The target is sulfur reduction protein DsrE.

Target sequence: MSDLKLVLHVSEADRWHAALGNLVNLTALDDVPDVRVVANGSAVYVLQGEHDQLSHMAKAAAKGVVFQVCQNSLKAHDIPEKALPEWAATVPNGVLALAEAQQGGFAYIKP

Starting nanobody, numbered sequentially along its chain: DVQLQASGGGSVQAGGSLRLSCVASQNVESFFWMGWYRQVPGSQRERVALIHEEDTYYAGSVEGRFTISRDNAKNSIYLQMNNLKPEDSAVYYCRANSRGEYWGQGTQVTVSS

All structures and changes in binding described here are computed predictions, not measurements.

## Trial 1

Problem: With the starting nanobody as the reference, what does W33K+R99N do to the interaction?

Solution: It is predicted to loosen it greatly. In CDR1, W33 hydrogen-bonds to the target's A61 backbone and rests against G64. In CDR3, R99 bonds to the target backbone at E81, L84 and E86. The variant has no reliable pose, and either change could be responsible.

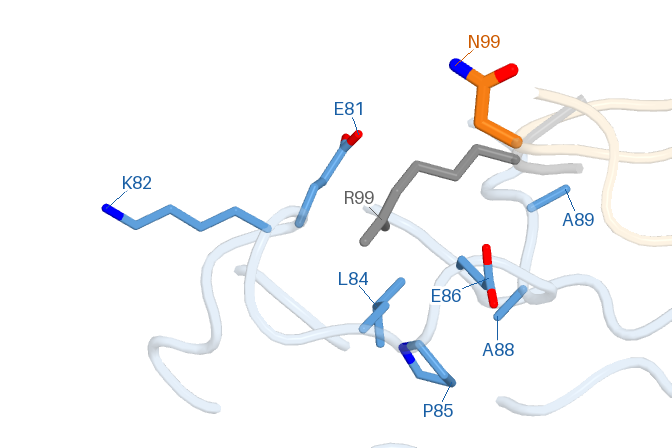
R99N overlaid on the reference pose, with the old side chain gray, the new one orange, and target residues including E81, L84 and E86 blue. Dashes in these pictures mark polar contacts in a single prediction; the text goes by what most predictions agree on, which may be fewer bonds.

## Trial 2

Problem: Does E101V make the binder stickier?

Solution: No, it is predicted to be far less sticky. E101 in CDR3 forms a salt bridge with target R36, whereas the variant cannot be placed with confidence. Valine gives up the charge, and its short, β-branched side chain probably offers little in exchange.

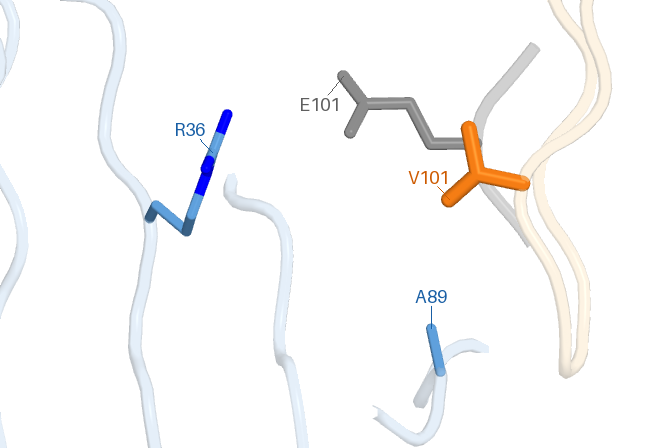
E101V beside target R36 and A89.

## Trial 3

Problem: Where does F32V+S98I land relative to the reference?

Solution: Far below it in predicted binding. F32 in CDR1 sits against target A61, A62, E86 and W87, while S98 in CDR3 grazes target residues 86–89. No dependable pose emerges. Valine may cover this largely nonpolar patch less well than a ring, though the isoleucine could also be at fault.

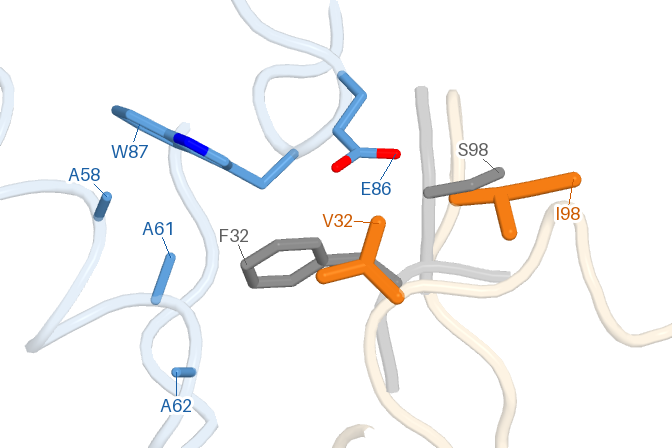
F32V+S98I overlaid on the reference pose, near target A61, A62, E86 and W87.

## Trial 4

Problem: What is the binding outcome of F32L+S98N?

Solution: A large predicted reduction, again without a settled pose. Leucine stays hydrophobic and asparagine stays polar, so preserving general character is not enough. The flat ring of F32 may matter against target A61, A62 and W87, but its contribution is not isolated.

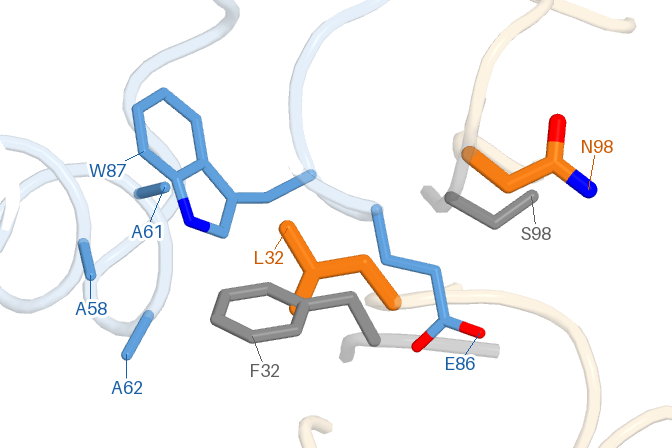
F32L+S98N near target A61, A62, E86 and W87.

## Trial 5

Problem: What does Y57R+E101L do to the interaction?

Solution: It tightens the modelled interaction, and this variant becomes the reference. In CDR2, Y57 only lies against target K63; R57 keeps that contact, bonds to the K63 backbone and reaches M1. Arginine's long stem and hydrogen-bonding tip plausibly suit this double role. L101 trades the salt bridge with target R36 for nonpolar contact with V66.

The pose also shifts. Among other differences, binder W33 gains a bond to the target's A62 backbone, while binder R47 loses its bond to target K63. Neither change can take sole credit.

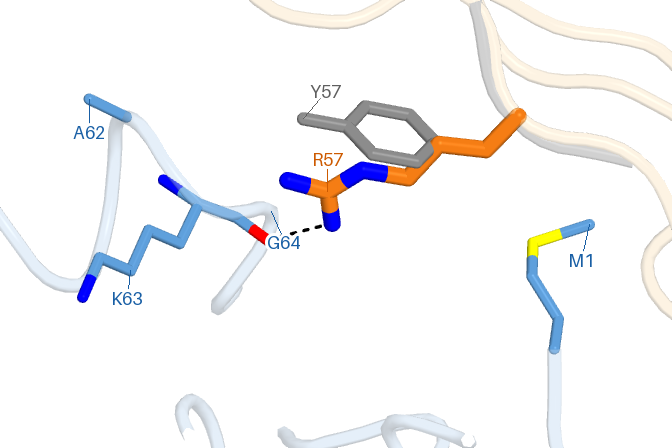
Y57R near target M1 and K63, with the old binder overlaid on the new pose.

## Trial 6

Problem: Is the binder stickier with F32L+L101V?

Solution: No, it is expected to be much less sticky. In the reference, F32 covers target A61, A62 and W87, and L101 meets target V66. Shrinking both side chains may weaken two nonpolar contacts at once, although the variant's pose is too uncertain to show this.

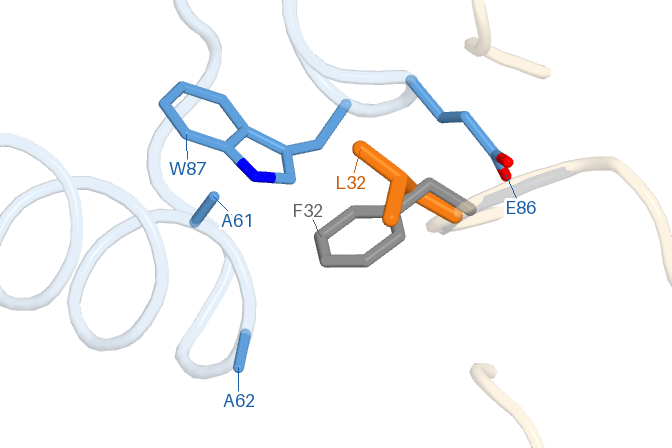
F32L overlaid on the reference pose, beside target A61, A62 and W87.

## Trial 7

Problem: Where does S98K+L101W stand against the reference?

Solution: Far below it, by prediction. Lysine replaces a serine that skims target residues 86–89, and tryptophan replaces the leucine against target V66. Either larger side chain might crowd the interface, but there is no trustworthy pose in which to check.

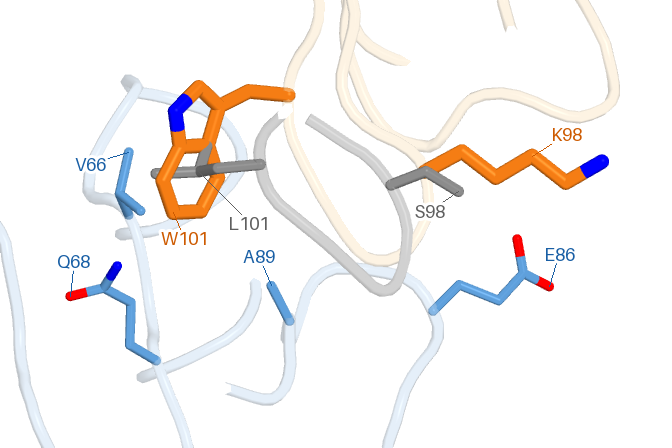
S98K+L101W near target V66, Q68, E86 and A89.

## Trial 8

Problem: How does binding respond to L101I?

Solution: With a predicted reduction. L101 contacts target V66, whereas I101 leans on the more polar Q68. The two side chains are isomers, so shape is the likely cause: branching next to the backbone seems to fit this site less well.

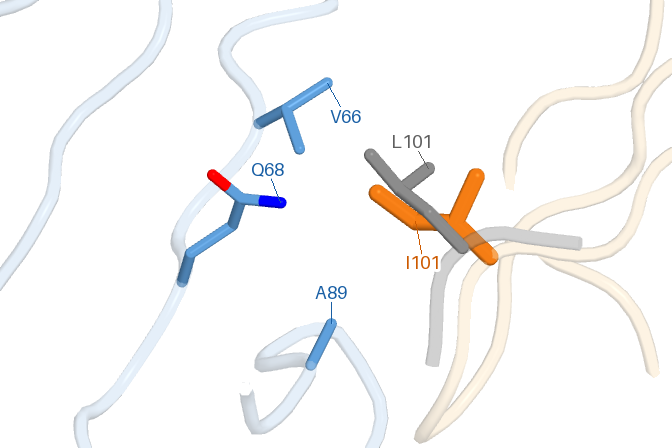
L101I beside target V66, Q68 and A89.

## Trial 9

Problem: What does Y58F+L101G do to the interaction?

Solution: It loosens the computed interaction sharply. Glycine has no side chain to offer target V66 and merely brushes A89. In CDR2, the backbone bond between Y58 and target M1 fades to a faint contact with F58. Binder W33 also loses contacts with target A62, K63 and G64, and gains at binder F32, R47 and H52 apparently fail to compensate.

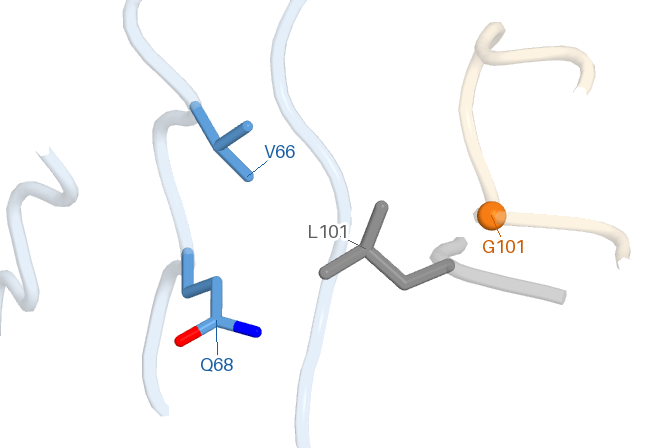
L101G beside target V66 and Q68.

## Trial 10

Problem: Does L101F make the binder stickier?

Solution: No, it is modelled as far less sticky. F101 keeps the contact with target V66 and adds Q68, while binder F32 loses target A62. The rigid ring may disturb how the binder sits, but the contacts do not fully explain so large a drop.

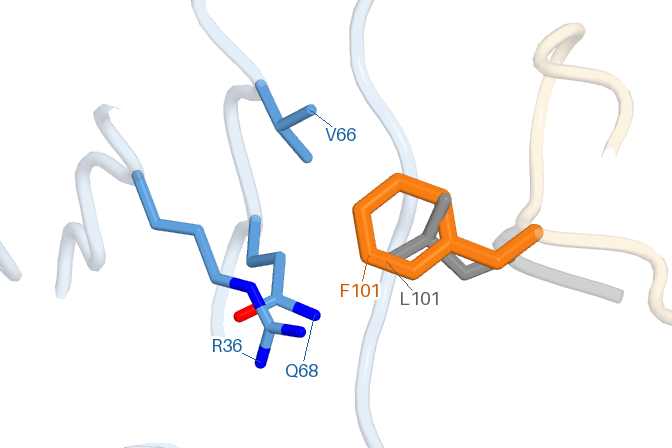
L101F beside target R36, V66 and Q68.

## Trial 11

Problem: Where does L101V alone land relative to the reference?

Solution: Far below it in predicted binding. V101 loses target V66 and only grazes Q68 and A89. Valine is β-branched like isoleucine and one carbon smaller, so it probably lacks both the shape and the reach. This change could by itself account for the drop in trial 6.

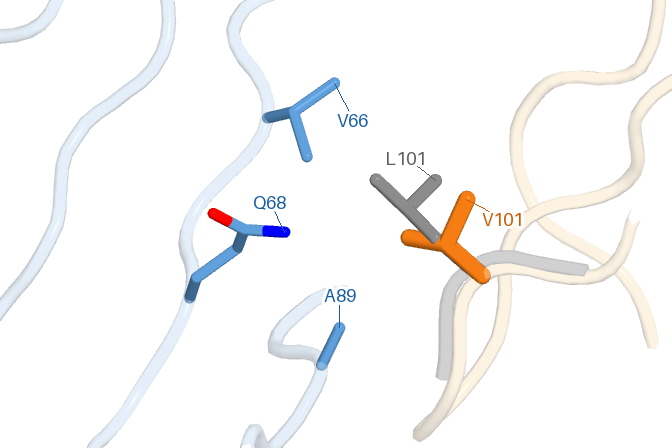
L101V beside target V66, Q68 and A89.

## Trial 12

Problem: What is the binding outcome of R95H+R99N?

Solution: A computed reduction. H95 in CDR3 removes a positive charge close to target R36 but makes no lasting contact. N99 keeps the reference's backbone bond with target T90, yet loses the bonds to the E81 and L84 backbone, probably because asparagine is too short. Binder W33 also loses contacts with target A62 and K63. Any relief of repulsion seems outweighed.

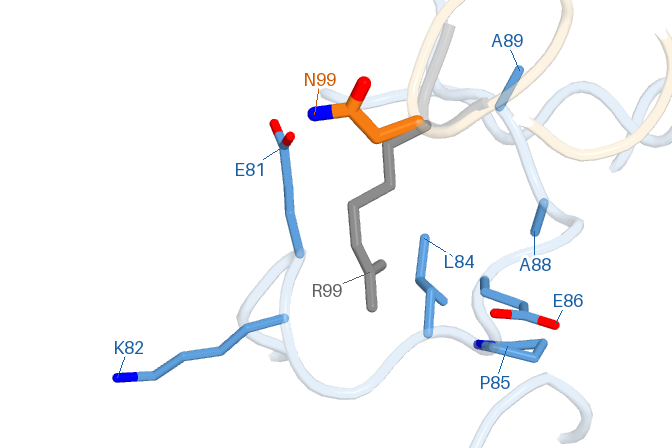
R99N near target E81, L84, P85 and A88.

## Trial 13

Problem: How does E53K+G100S affect the interaction?

Solution: It is predicted to tighten it, and both changes enter the reference. Neither E53 nor K53 in CDR2 steadily touches the target, and S100 in CDR3 skims target A89 and T90 just as glycine does. Neighbouring R99 gains a bond to the target's A88 backbone. Serine might steady the loop, but direct contacts at the changed positions do not explain the gain.

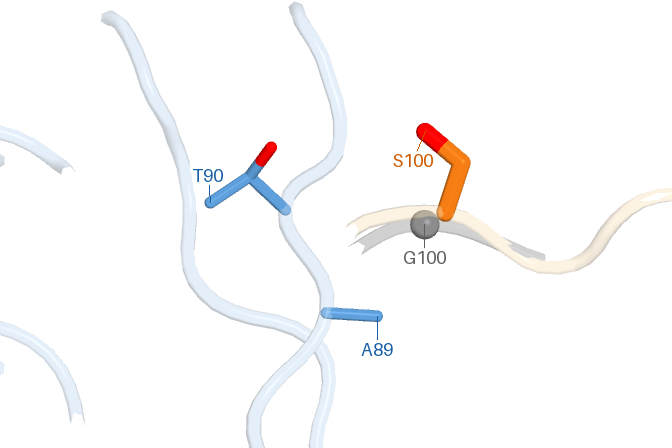
G100S beside target A89 and T90.

## Trial 14

Problem: Does L101F make this updated reference stickier?

Solution: No, the prediction is again far less sticky. Where leucine meets only target V66, the ring also meets Q68 and A89, and binder R47 gains a salt bridge with target D34. These added contacts do not explain the loss, but its recurrence suggests that a ring fits poorly here.

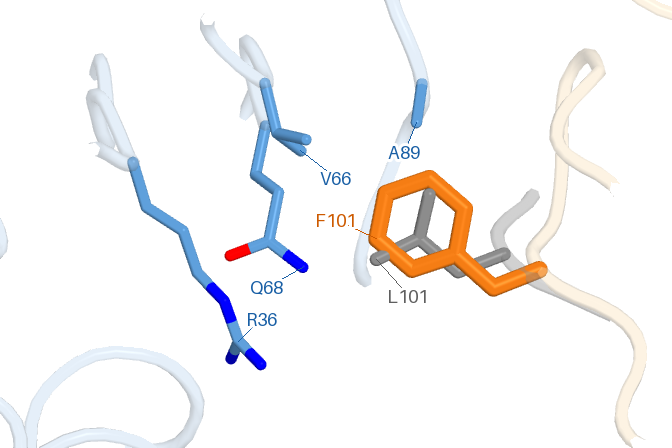
L101F beside target R36, V66, Q68 and A89.

## Trial 15

Problem: Where does Y58V+A59I fall relative to the reference?

Solution: Below it in modelled binding. V58 loses the backbone bond to target M1, and I59 merely extends alanine's light touch on M1 to S2 and D3. Binder W33 gains target V66 but loses A61 and G64, and binder R99 loses a bond to target P85. Adjacent β-branched residues may reshape CDR2 enough to unsettle contacts elsewhere.

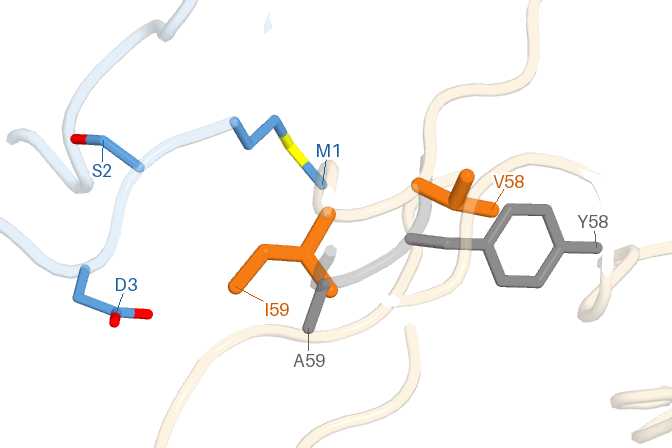
Y58V+A59I beside target M1, S2 and D3.

## Trial 16

Problem: What is the binding outcome of S100R?

Solution: A predicted improvement, which becomes the reference. S100 only brushes target A89 and T90, whereas R100 forms a salt bridge with target E81 and a hydrogen bond with T90. This lone change earns the credit, most likely because arginine carries a positive charge to a carboxylate that serine cannot reach.

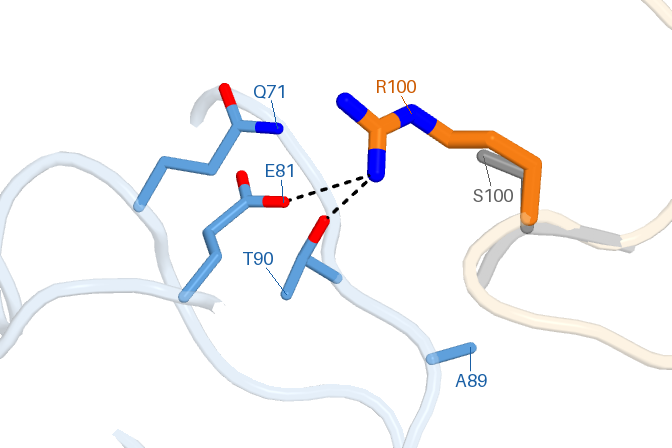
S100R beside target Q71, E81, A89 and T90.

## Trial 17

Problem: What does R57Q+L101M do to the interaction?

Solution: It loosens the predicted interaction. Q57 retains the contact with target M1 and the bond to the K63 backbone, but no longer lies against K63. M101 exchanges leucine's fit on target V66 for glancing contacts with R36, V66 and Q68. Glutamine's shorter reach, methionine's flexibility or both may be responsible.

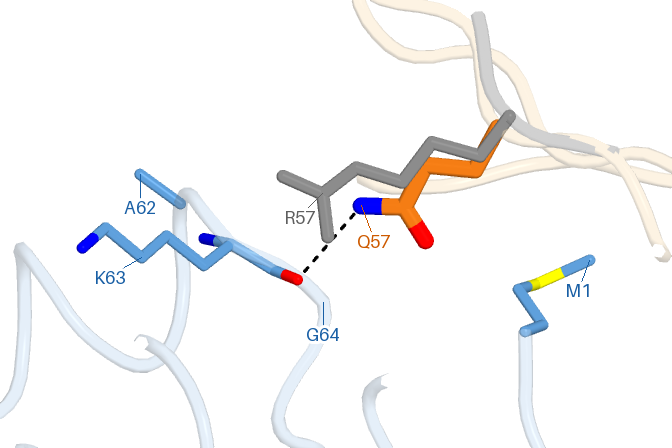
R57Q beside target M1, A62, K63 and G64.

## Trial 18

Problem: Does R99K+R100N make the binder stickier?

Solution: No, it is predicted to be far less sticky. R99 bonds to the target backbone at E81, L84, P85, A88 and T90, of which K99 keeps only L84. N100 loses both the salt bridge to target E81 and the bond to T90, and just grazes A89. Lysine preserves the charge at 99, so that network probably needs arginine's broad guanidinium group, though the two changes' costs cannot be separated.

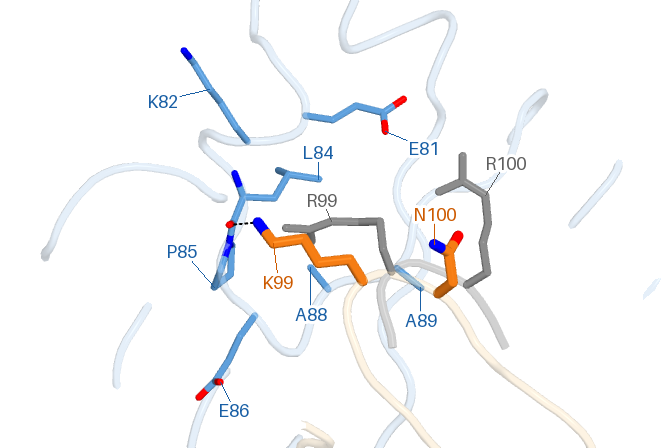
R99K+R100N near target E81, L84, P85 and A88.

## What DsrE wants from a binder

The best design comes from trial 16. It carries E53K+Y57R+G100R+E101L relative to the start and is predicted to bind far better, with a confidently modelled interface.

Final sequence: DVQLQASGGGSVQAGGSLRLSCVASQNVESFFWMGWYRQVPGSQRERVALIHKEDTRYAGSVEGRFTISRDNAKNSIYLQMNNLKPEDSAVYYCRANSRRLYWGQGTQVTVSS

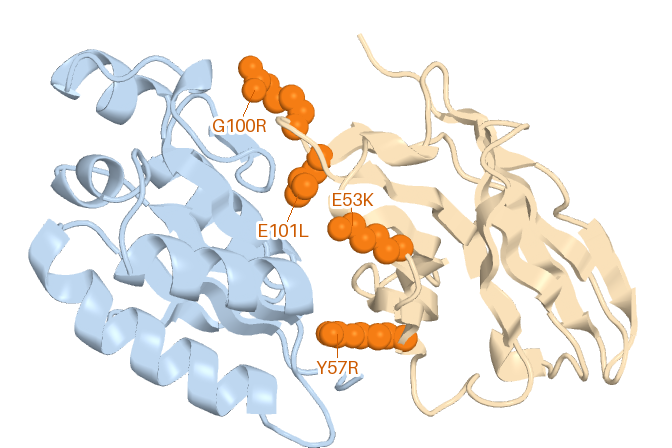
The whole final complex, with the target pale blue, the binder pale orange and side chains that differ from the start as orange spheres.

In CDR3, the predictions favor two arginines with different jobs: R99 donates hydrogen bonds to the target backbone between E81 and A88, and R100 pairs with the charge of target E81. Beside them, they favor leucine at 101 against target V66. Hydrophobicity alone is insufficient there, since isoleucine, valine and phenylalanine each do worse as single changes. Glycine, methionine and tryptophan do worse in paired changes.

In CDR1, the models favor keeping aromatic F32 and W33 around target A61 and A62. In CDR2, they favor R57 against target M1 and K63, with Y58 holding its backbone bond to M1. These preferences are less certain because they rest on paired changes. Framework Q44, R45, E46 and R47 also take part, including salt bridges from E46 to target K5 and from R47 to target D34, but no trial varies them.

The predictions argue against shortening the interface arginines, trimming the CDR1 rings or placing β-branched residues at both 58 and 59. They also argue against adding bulk at 101 simply to touch more of the target.